The binder covers a leucine-rich patch on a glutaredoxin domain-containing protein. Two helical stretches of the target and its C-terminal tail form this surface, with polar and charged side chains among the leucines.

Target sequence: MNAVIYSNGSQECERMASLLKSLGGEFHEYKLDQHFTKQQFQMEFGGDAHYPQCAIGNKHIGDLKETLKYLSDRGMLL

Starting design, a 69-residue minibinder: MSERMKRFVMRIVKIIVNLDAPAGIKAIKEVKREIKRLEDKGNLSPDEREYLRILKIQLRILLAIFLPA

Here is the predicted structure of the unmutated complex.
Amino acid sequence: MNAVIYSNGSQECERMASLLKSLGGEFHEYKLDQHFTKQQFQMEFGGDAHYPQCAIGNKHIGDLKETLKYLSDRGMLL
Amino acid sequence: MSERMKRFVMRIVKIIVNLDAPAGIKAIKEVKREIKRLEDKGNLSPDEREYLRILKIQLRILLAIFLPA
């Protein structure tokens, strides 16, 4: 499954990348000020959104906690 | 897997999805201990091999989420 991470380089972003890698999934990492601007991020995810954000396919999943719940609901943590 | 193995695995899942850091740090130690027990035992049943596989995945996730520098 194609996963995308929107990252600002923080430790939590590294944790999400490590999470997806540990599950053996393919993912691409888009980096703030290299692939998107802060304004684009806020337009896409909201002014109060924090990093990281994950999308799978064309579906926005959310931050680290939301991504973990999504994976749990799909039986991928079990 | 046995009911005991399932309960252990499910408890770790709940710690992970709730991002419960104190419990997560403890879980790293517990999962490492359980992996070592199984590896030291050897001659694992099919159920024990599946359990060990799941525990190794859970350990990677726990380390990724809860063990910063």

Helix 1 of the binder and the loop after it lie against target K65 and L68 and the tail residues L77 and L78. Binder helix 3 runs from that tail across target L23, S22, L19, S18 and R15. All structures and binding outcomes described here come from computation, and none has been measured.

## Variant 1: L19I

L19I leaves predicted binding about the same. The binder's loop leucine rests against target K65 and L68, and isoleucine keeps both while also reaching L64. The added contact brings no clear benefit, so the starting design stays.

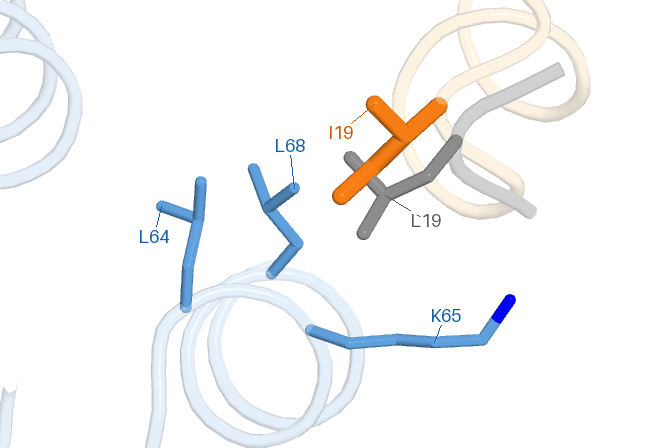
L19I, with the old side chain in gray, the new one in orange and target L64, K65 and L68 in blue. Dashes in these pictures mark polar contacts in a single prediction; a bond that most other predictions lack is treated as absent in the text.

## Variant 2: I16M

I16M is predicted to strengthen binding greatly. Isoleucine at this helix 1 position touches target L68, whereas methionine meets L77. Binder V17, L19 and I61 gain contacts with target K69, L64 and L77 respectively, while M10 loses target L78. The flexible, unbranched side chain may let the surfaces settle together. This becomes the best design so far.

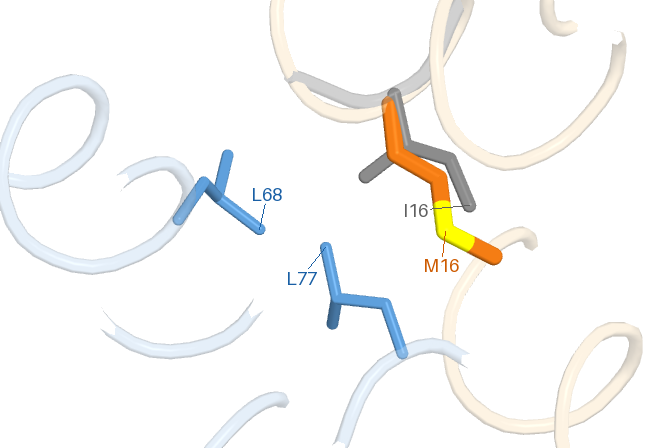
I16M beside target L68 and L77.

## Variant 3: I61W

With I61W, computed binding goes down sharply. The isoleucine on helix 3 sits against target L23 and L77, but the tryptophan variant cannot be placed reliably on the target. The ring is probably too large for this space, and I61 stays.

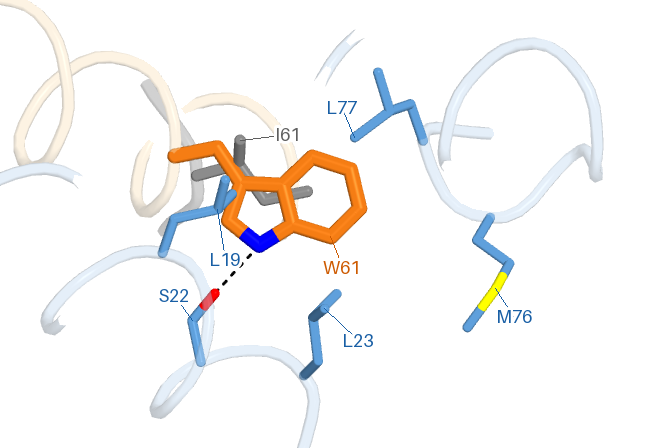
I61W among target L19, S22, L23, M76 and L77.

## Variant 4: I61R

I61R is predicted to weaken binding. Arginine trades target L23 for L19, keeps L77, and hydrogen bonds to S22 and the L77 backbone. Binder V17 gains target L68, but binder M16, L19 and I54 lose contacts with target leucines. The polar bonds apparently fail to repay the lost packing, so the mutation is dropped.

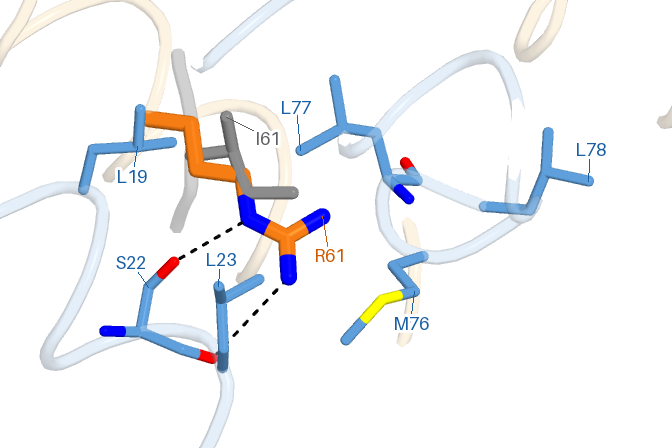
I61R with target L19, S22, L23 and tail residues M76 to L78.

## Variant 5: A69Q

A69Q is predicted to stabilize the complex. At the binder's C-terminus, alanine only grazes target E14. Glutamine lies along Q11, E14 and R15, with a backbone hydrogen bond to Q11 and another hydrogen bond to S18. A long polar side chain seems to suit this polar edge, and Q69 joins M16 in the best design so far.

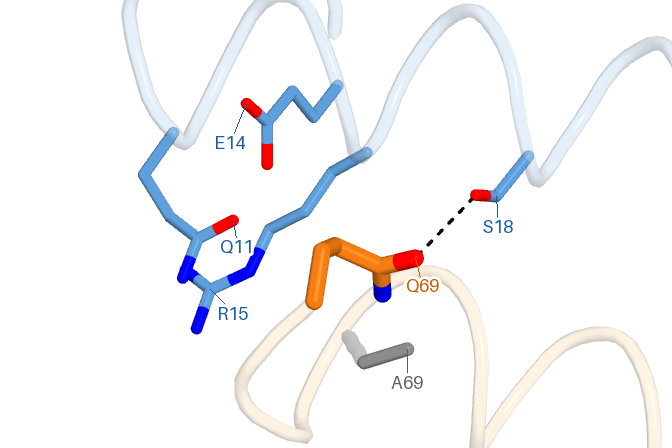
A69Q next to target Q11, E14, R15 and S18.

## Variant 6: Q69S

Computed binding goes down with Q69S. Serine gives up glutamine's packing and hydrogen bonds, leaving only a faint contact with target E14. Like alanine, it is probably too short to span this edge, even though it is polar. Q69 is retained.

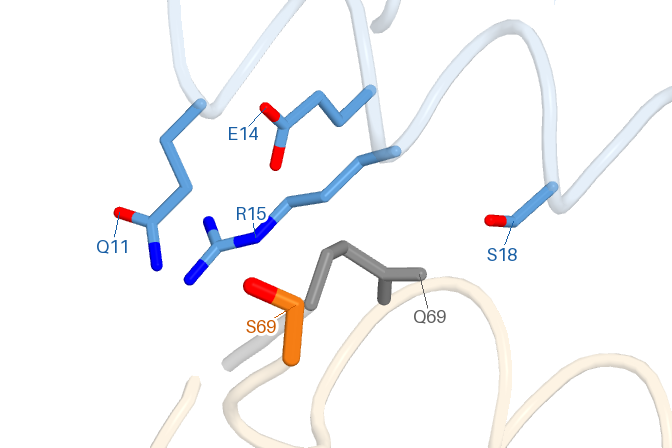
Q69S next to target Q11, E14, R15 and S18.

## Variant 7: Q58I

Q58I is predicted to destabilize the complex severely. Glutamine on helix 3 hydrogen bonds to the backbone of target L77, which an isoleucine side chain cannot do. Isoleucine touches L78 instead, and binder V13, M16 and I54 lose contacts with the tail. This suggests that the bond positions the tail for packing, and Q58 stays.

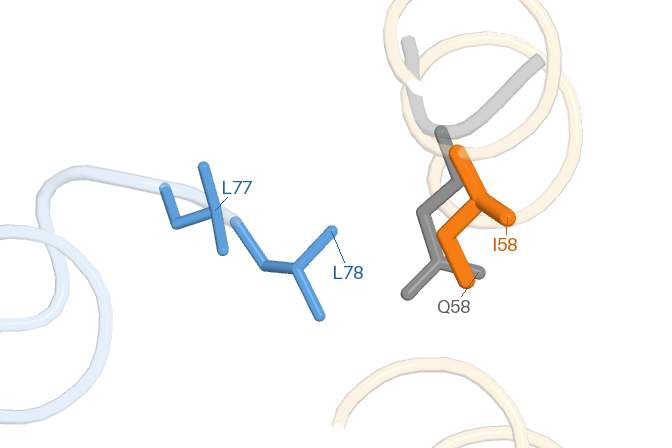
Q58I against target L77 and L78.

## Variant 8: Q58R

For Q58R, computed binding falls steeply. The variant has no dependable bound arrangement, so what replaces the bond to target L77 is unknown. Arginine can also donate hydrogen bonds, but its length and charge may not fit here. It is not carried forward.

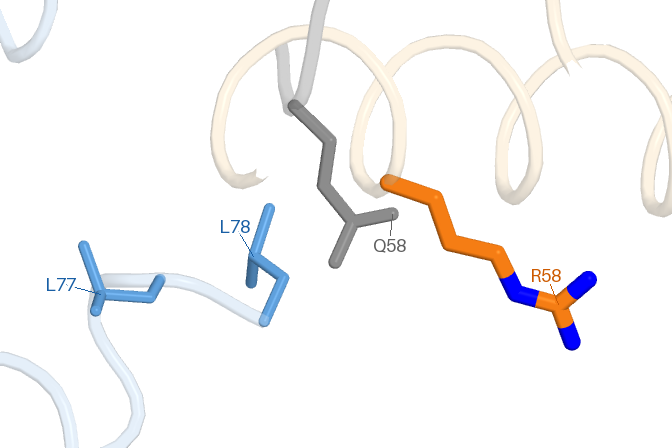
Q58R overlaid on the earlier design's pose, with target L77 and L78.

## Variant 9: V17Q and Q58P

Together, V17Q and Q58P are predicted to weaken binding greatly. They replace a valine touching target K69 and the glutamine bonded to target L77, and the binder's placement becomes uncertain. Proline cannot donate that bond and may distort helix 3, though its effect is not isolated. Neither mutation is kept.

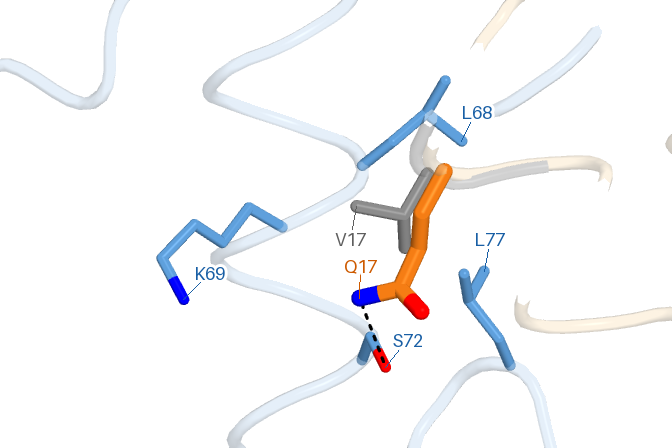
V17Q near target L68, K69, S72 and L77.

## Variant 10: V13T

V13T lowers computed binding. Valine on helix 1 contacts target L77 and L78, while the similarly shaped threonine keeps only L77. Binder M16 and Q58 also lose their hold on L77. A hydroxyl seems poorly suited to these leucines, so V13 remains.

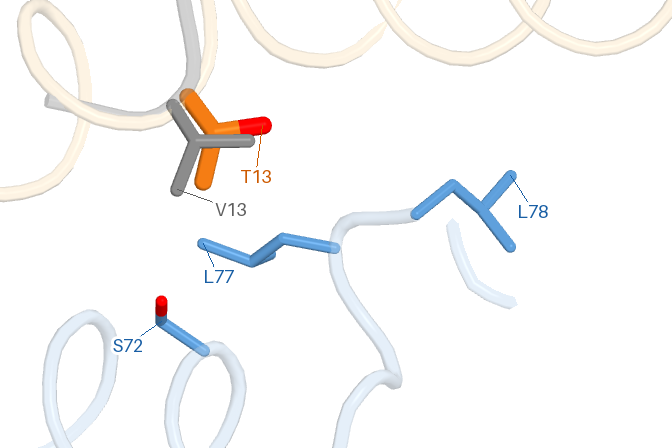
V13T beside target S72, L77 and L78.

## Variant 11: I57V and F66Y

The pair I57V and F66Y is predicted to destabilize the complex substantially. Before and after, these helix 3 positions only brush target L78 and R15 respectively. Binder Q69 loses its packing against target E14 and R15, but the contacts do not fully explain so large a drop. Both mutations are set aside.

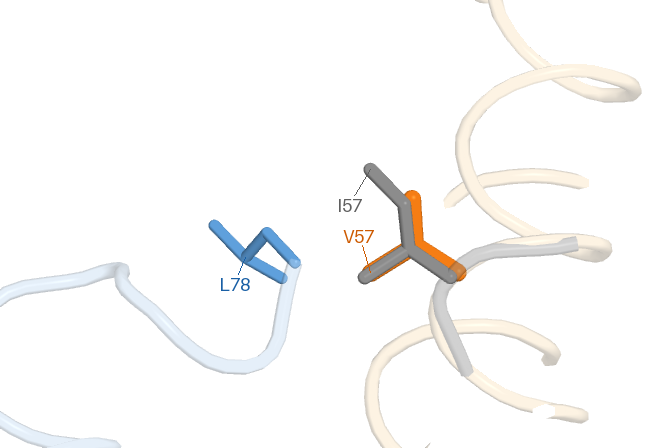
I57V near target L78.

## Variant 12: R60I and A64R

Computed binding goes far down with R60I and A64R, both on helix 3. R60 lies against target S22 and bonds to its backbone, whereas isoleucine finds no lasting contact. R64 keeps alanine's contact with target S18 and adds target L19, while binder I61 loses target L23. The lost bond, crowding at position 64, or both could be responsible. The pair is dropped.

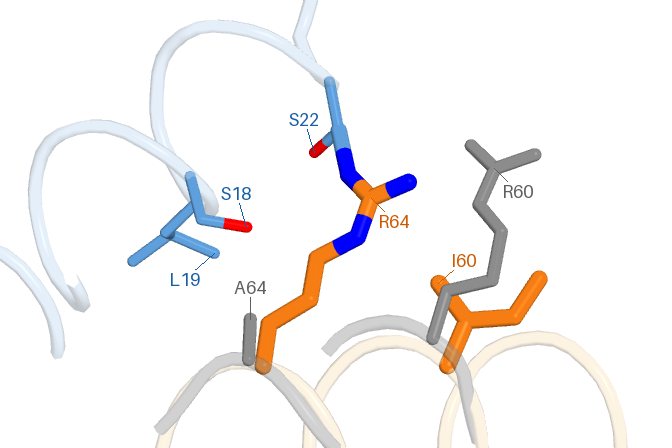
R60I and A64R along target S18, L19 and S22.

## Variant 13: Q58F and R60T

Combining Q58F with R60T is predicted to weaken binding sharply. The original side chains bond to the target backbone at L77 and S22, and their replacements yield no trustworthy model of the complex. Losing those bonds is a plausible cause, with each mutation's share unknown. The best design so far is unchanged.

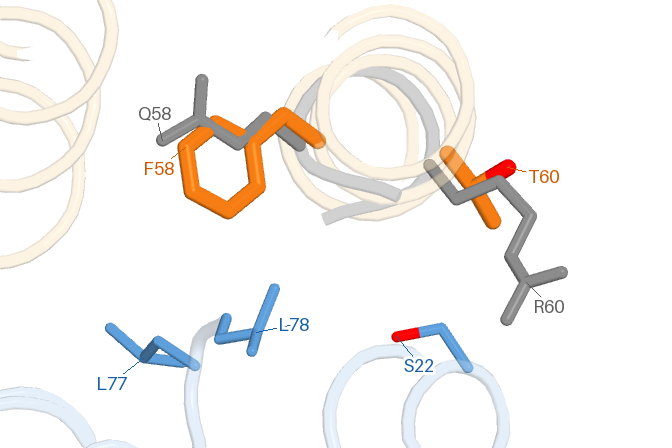
Q58F and R60T with target S22, L77 and L78.

## Variant 14: I65E

I65E brings a large fall in computed binding. This helix 3 isoleucine nestles against target L19 and L68, and its backbone bonds to R15. With glutamate, no convincing bound position emerges, probably because burying a charge among leucines is costly. I65 stays.

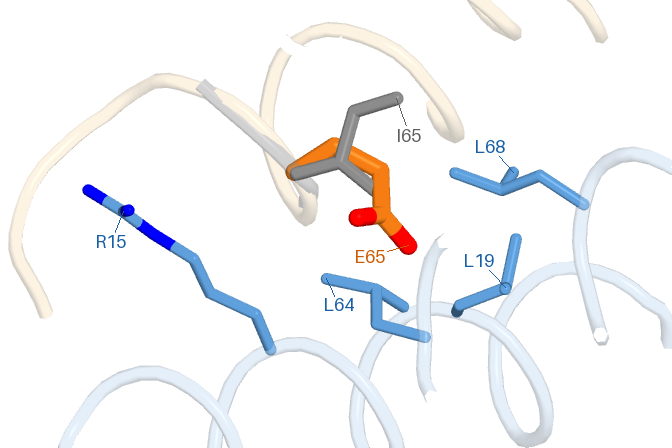
I65E overlaid on the earlier design's pose, with target R15, L19, L64 and L68.

## Variant 15: I57K and L67G

Together, I57K and L67G are predicted to strengthen binding. I57 scarcely reaches target L78, but lysine lies against it and hydrogen bonds to the backbones of M76 and L78. In the binder's closing loop, L67 only skims target R15, whereas the G67 backbone bonds to it, as does that of binder A64. Binder Q69 loses target E14 and its bond to S18.

Lysine's amine may suit the tail's backbone oxygens, and glycine may let the loop turn toward R15, but neither effect is isolated. Both mutations enter the best design so far.

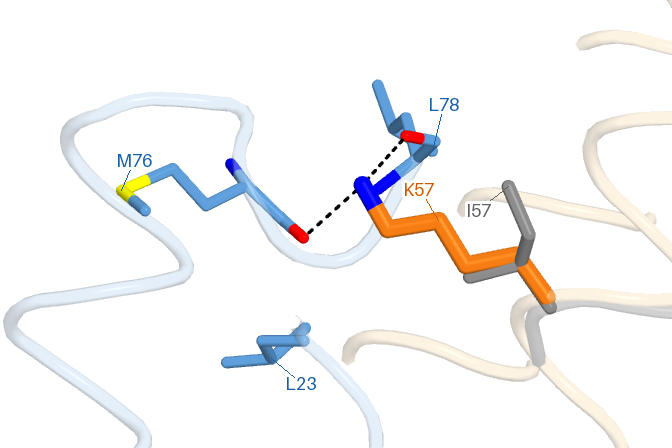
I57K beside target L23, M76 and L78.

## Variant 16: V17M

V17M makes little difference to computed binding. Methionine keeps valine's contact with target K69 and extends to S72. The extra reach at this polar margin appears to add little, so V17 is retained.

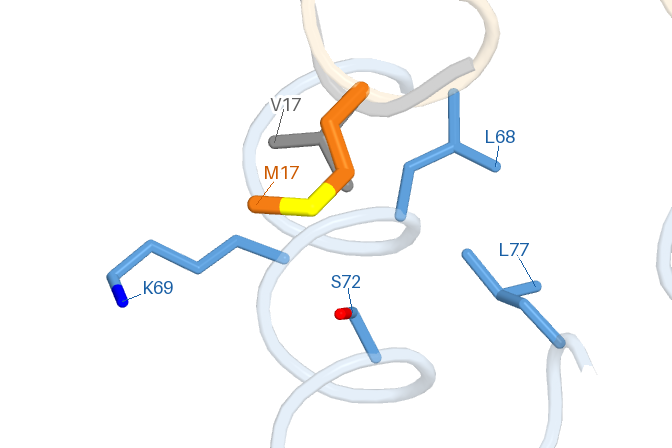
V17M near target L68, K69, S72 and L77.

## Variant 17: G67S

With G67S, the predicted stability of the complex holds about level. Serine preserves the backbone hydrogen bond to target R15, although binder A64 loses its own. Another small residue therefore seems acceptable here, but G67 stays.

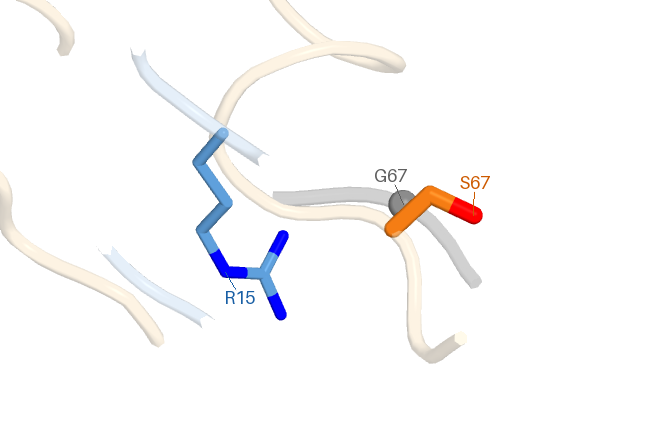
G67S next to target R15.

## The overall best design

The best design is variant 15, which carries I16M, I57K, L67G and A69Q and is predicted to bind far more strongly than the start, with a confidently modelled interface.

Final sequence: MSERMKRFVMRIVKIMVNLDAPAGIKAIKEVKREIKRLEDKGNLSPDEREYLRILKKQLRILLAIFGPQ

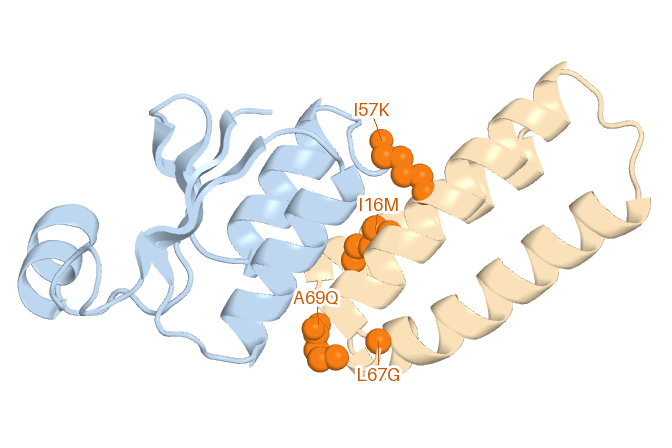
The whole final complex, with the target in pale blue, the binder in pale orange and side chains that differ from the start as orange spheres.

## What this target wants from a binder

The predictions favor a nonpolar center of moderately sized side chains. Binder V13 and M16 cover the target's tail leucines alongside V9, M10 and I54, while I61 meets target L23 and L77, and I65 meets target L19 and L68. Methionine fares much better than isoleucine at position 16.

Around that center, they favor hydrogen bonds involving backbone atoms. Binder Q58 and K57 engage the backbone of the target's tail, and the binder's backbone at 65 and at a small residue 67 engages target R15, although K57 and G67 are supported only as a pair. Glutamine at 69 suits the polar edge better than alanine or serine.

The changes to avoid are a bulky ring at binder position 61, charge at 61 or 65, a hydroxyl at 13, and replacing Q58. Mutations at 60, 64 and 66 fare poorly in pairs, so their individual roles remain open. Extra contacts from binder M17 or I19 bring no clear predicted gain.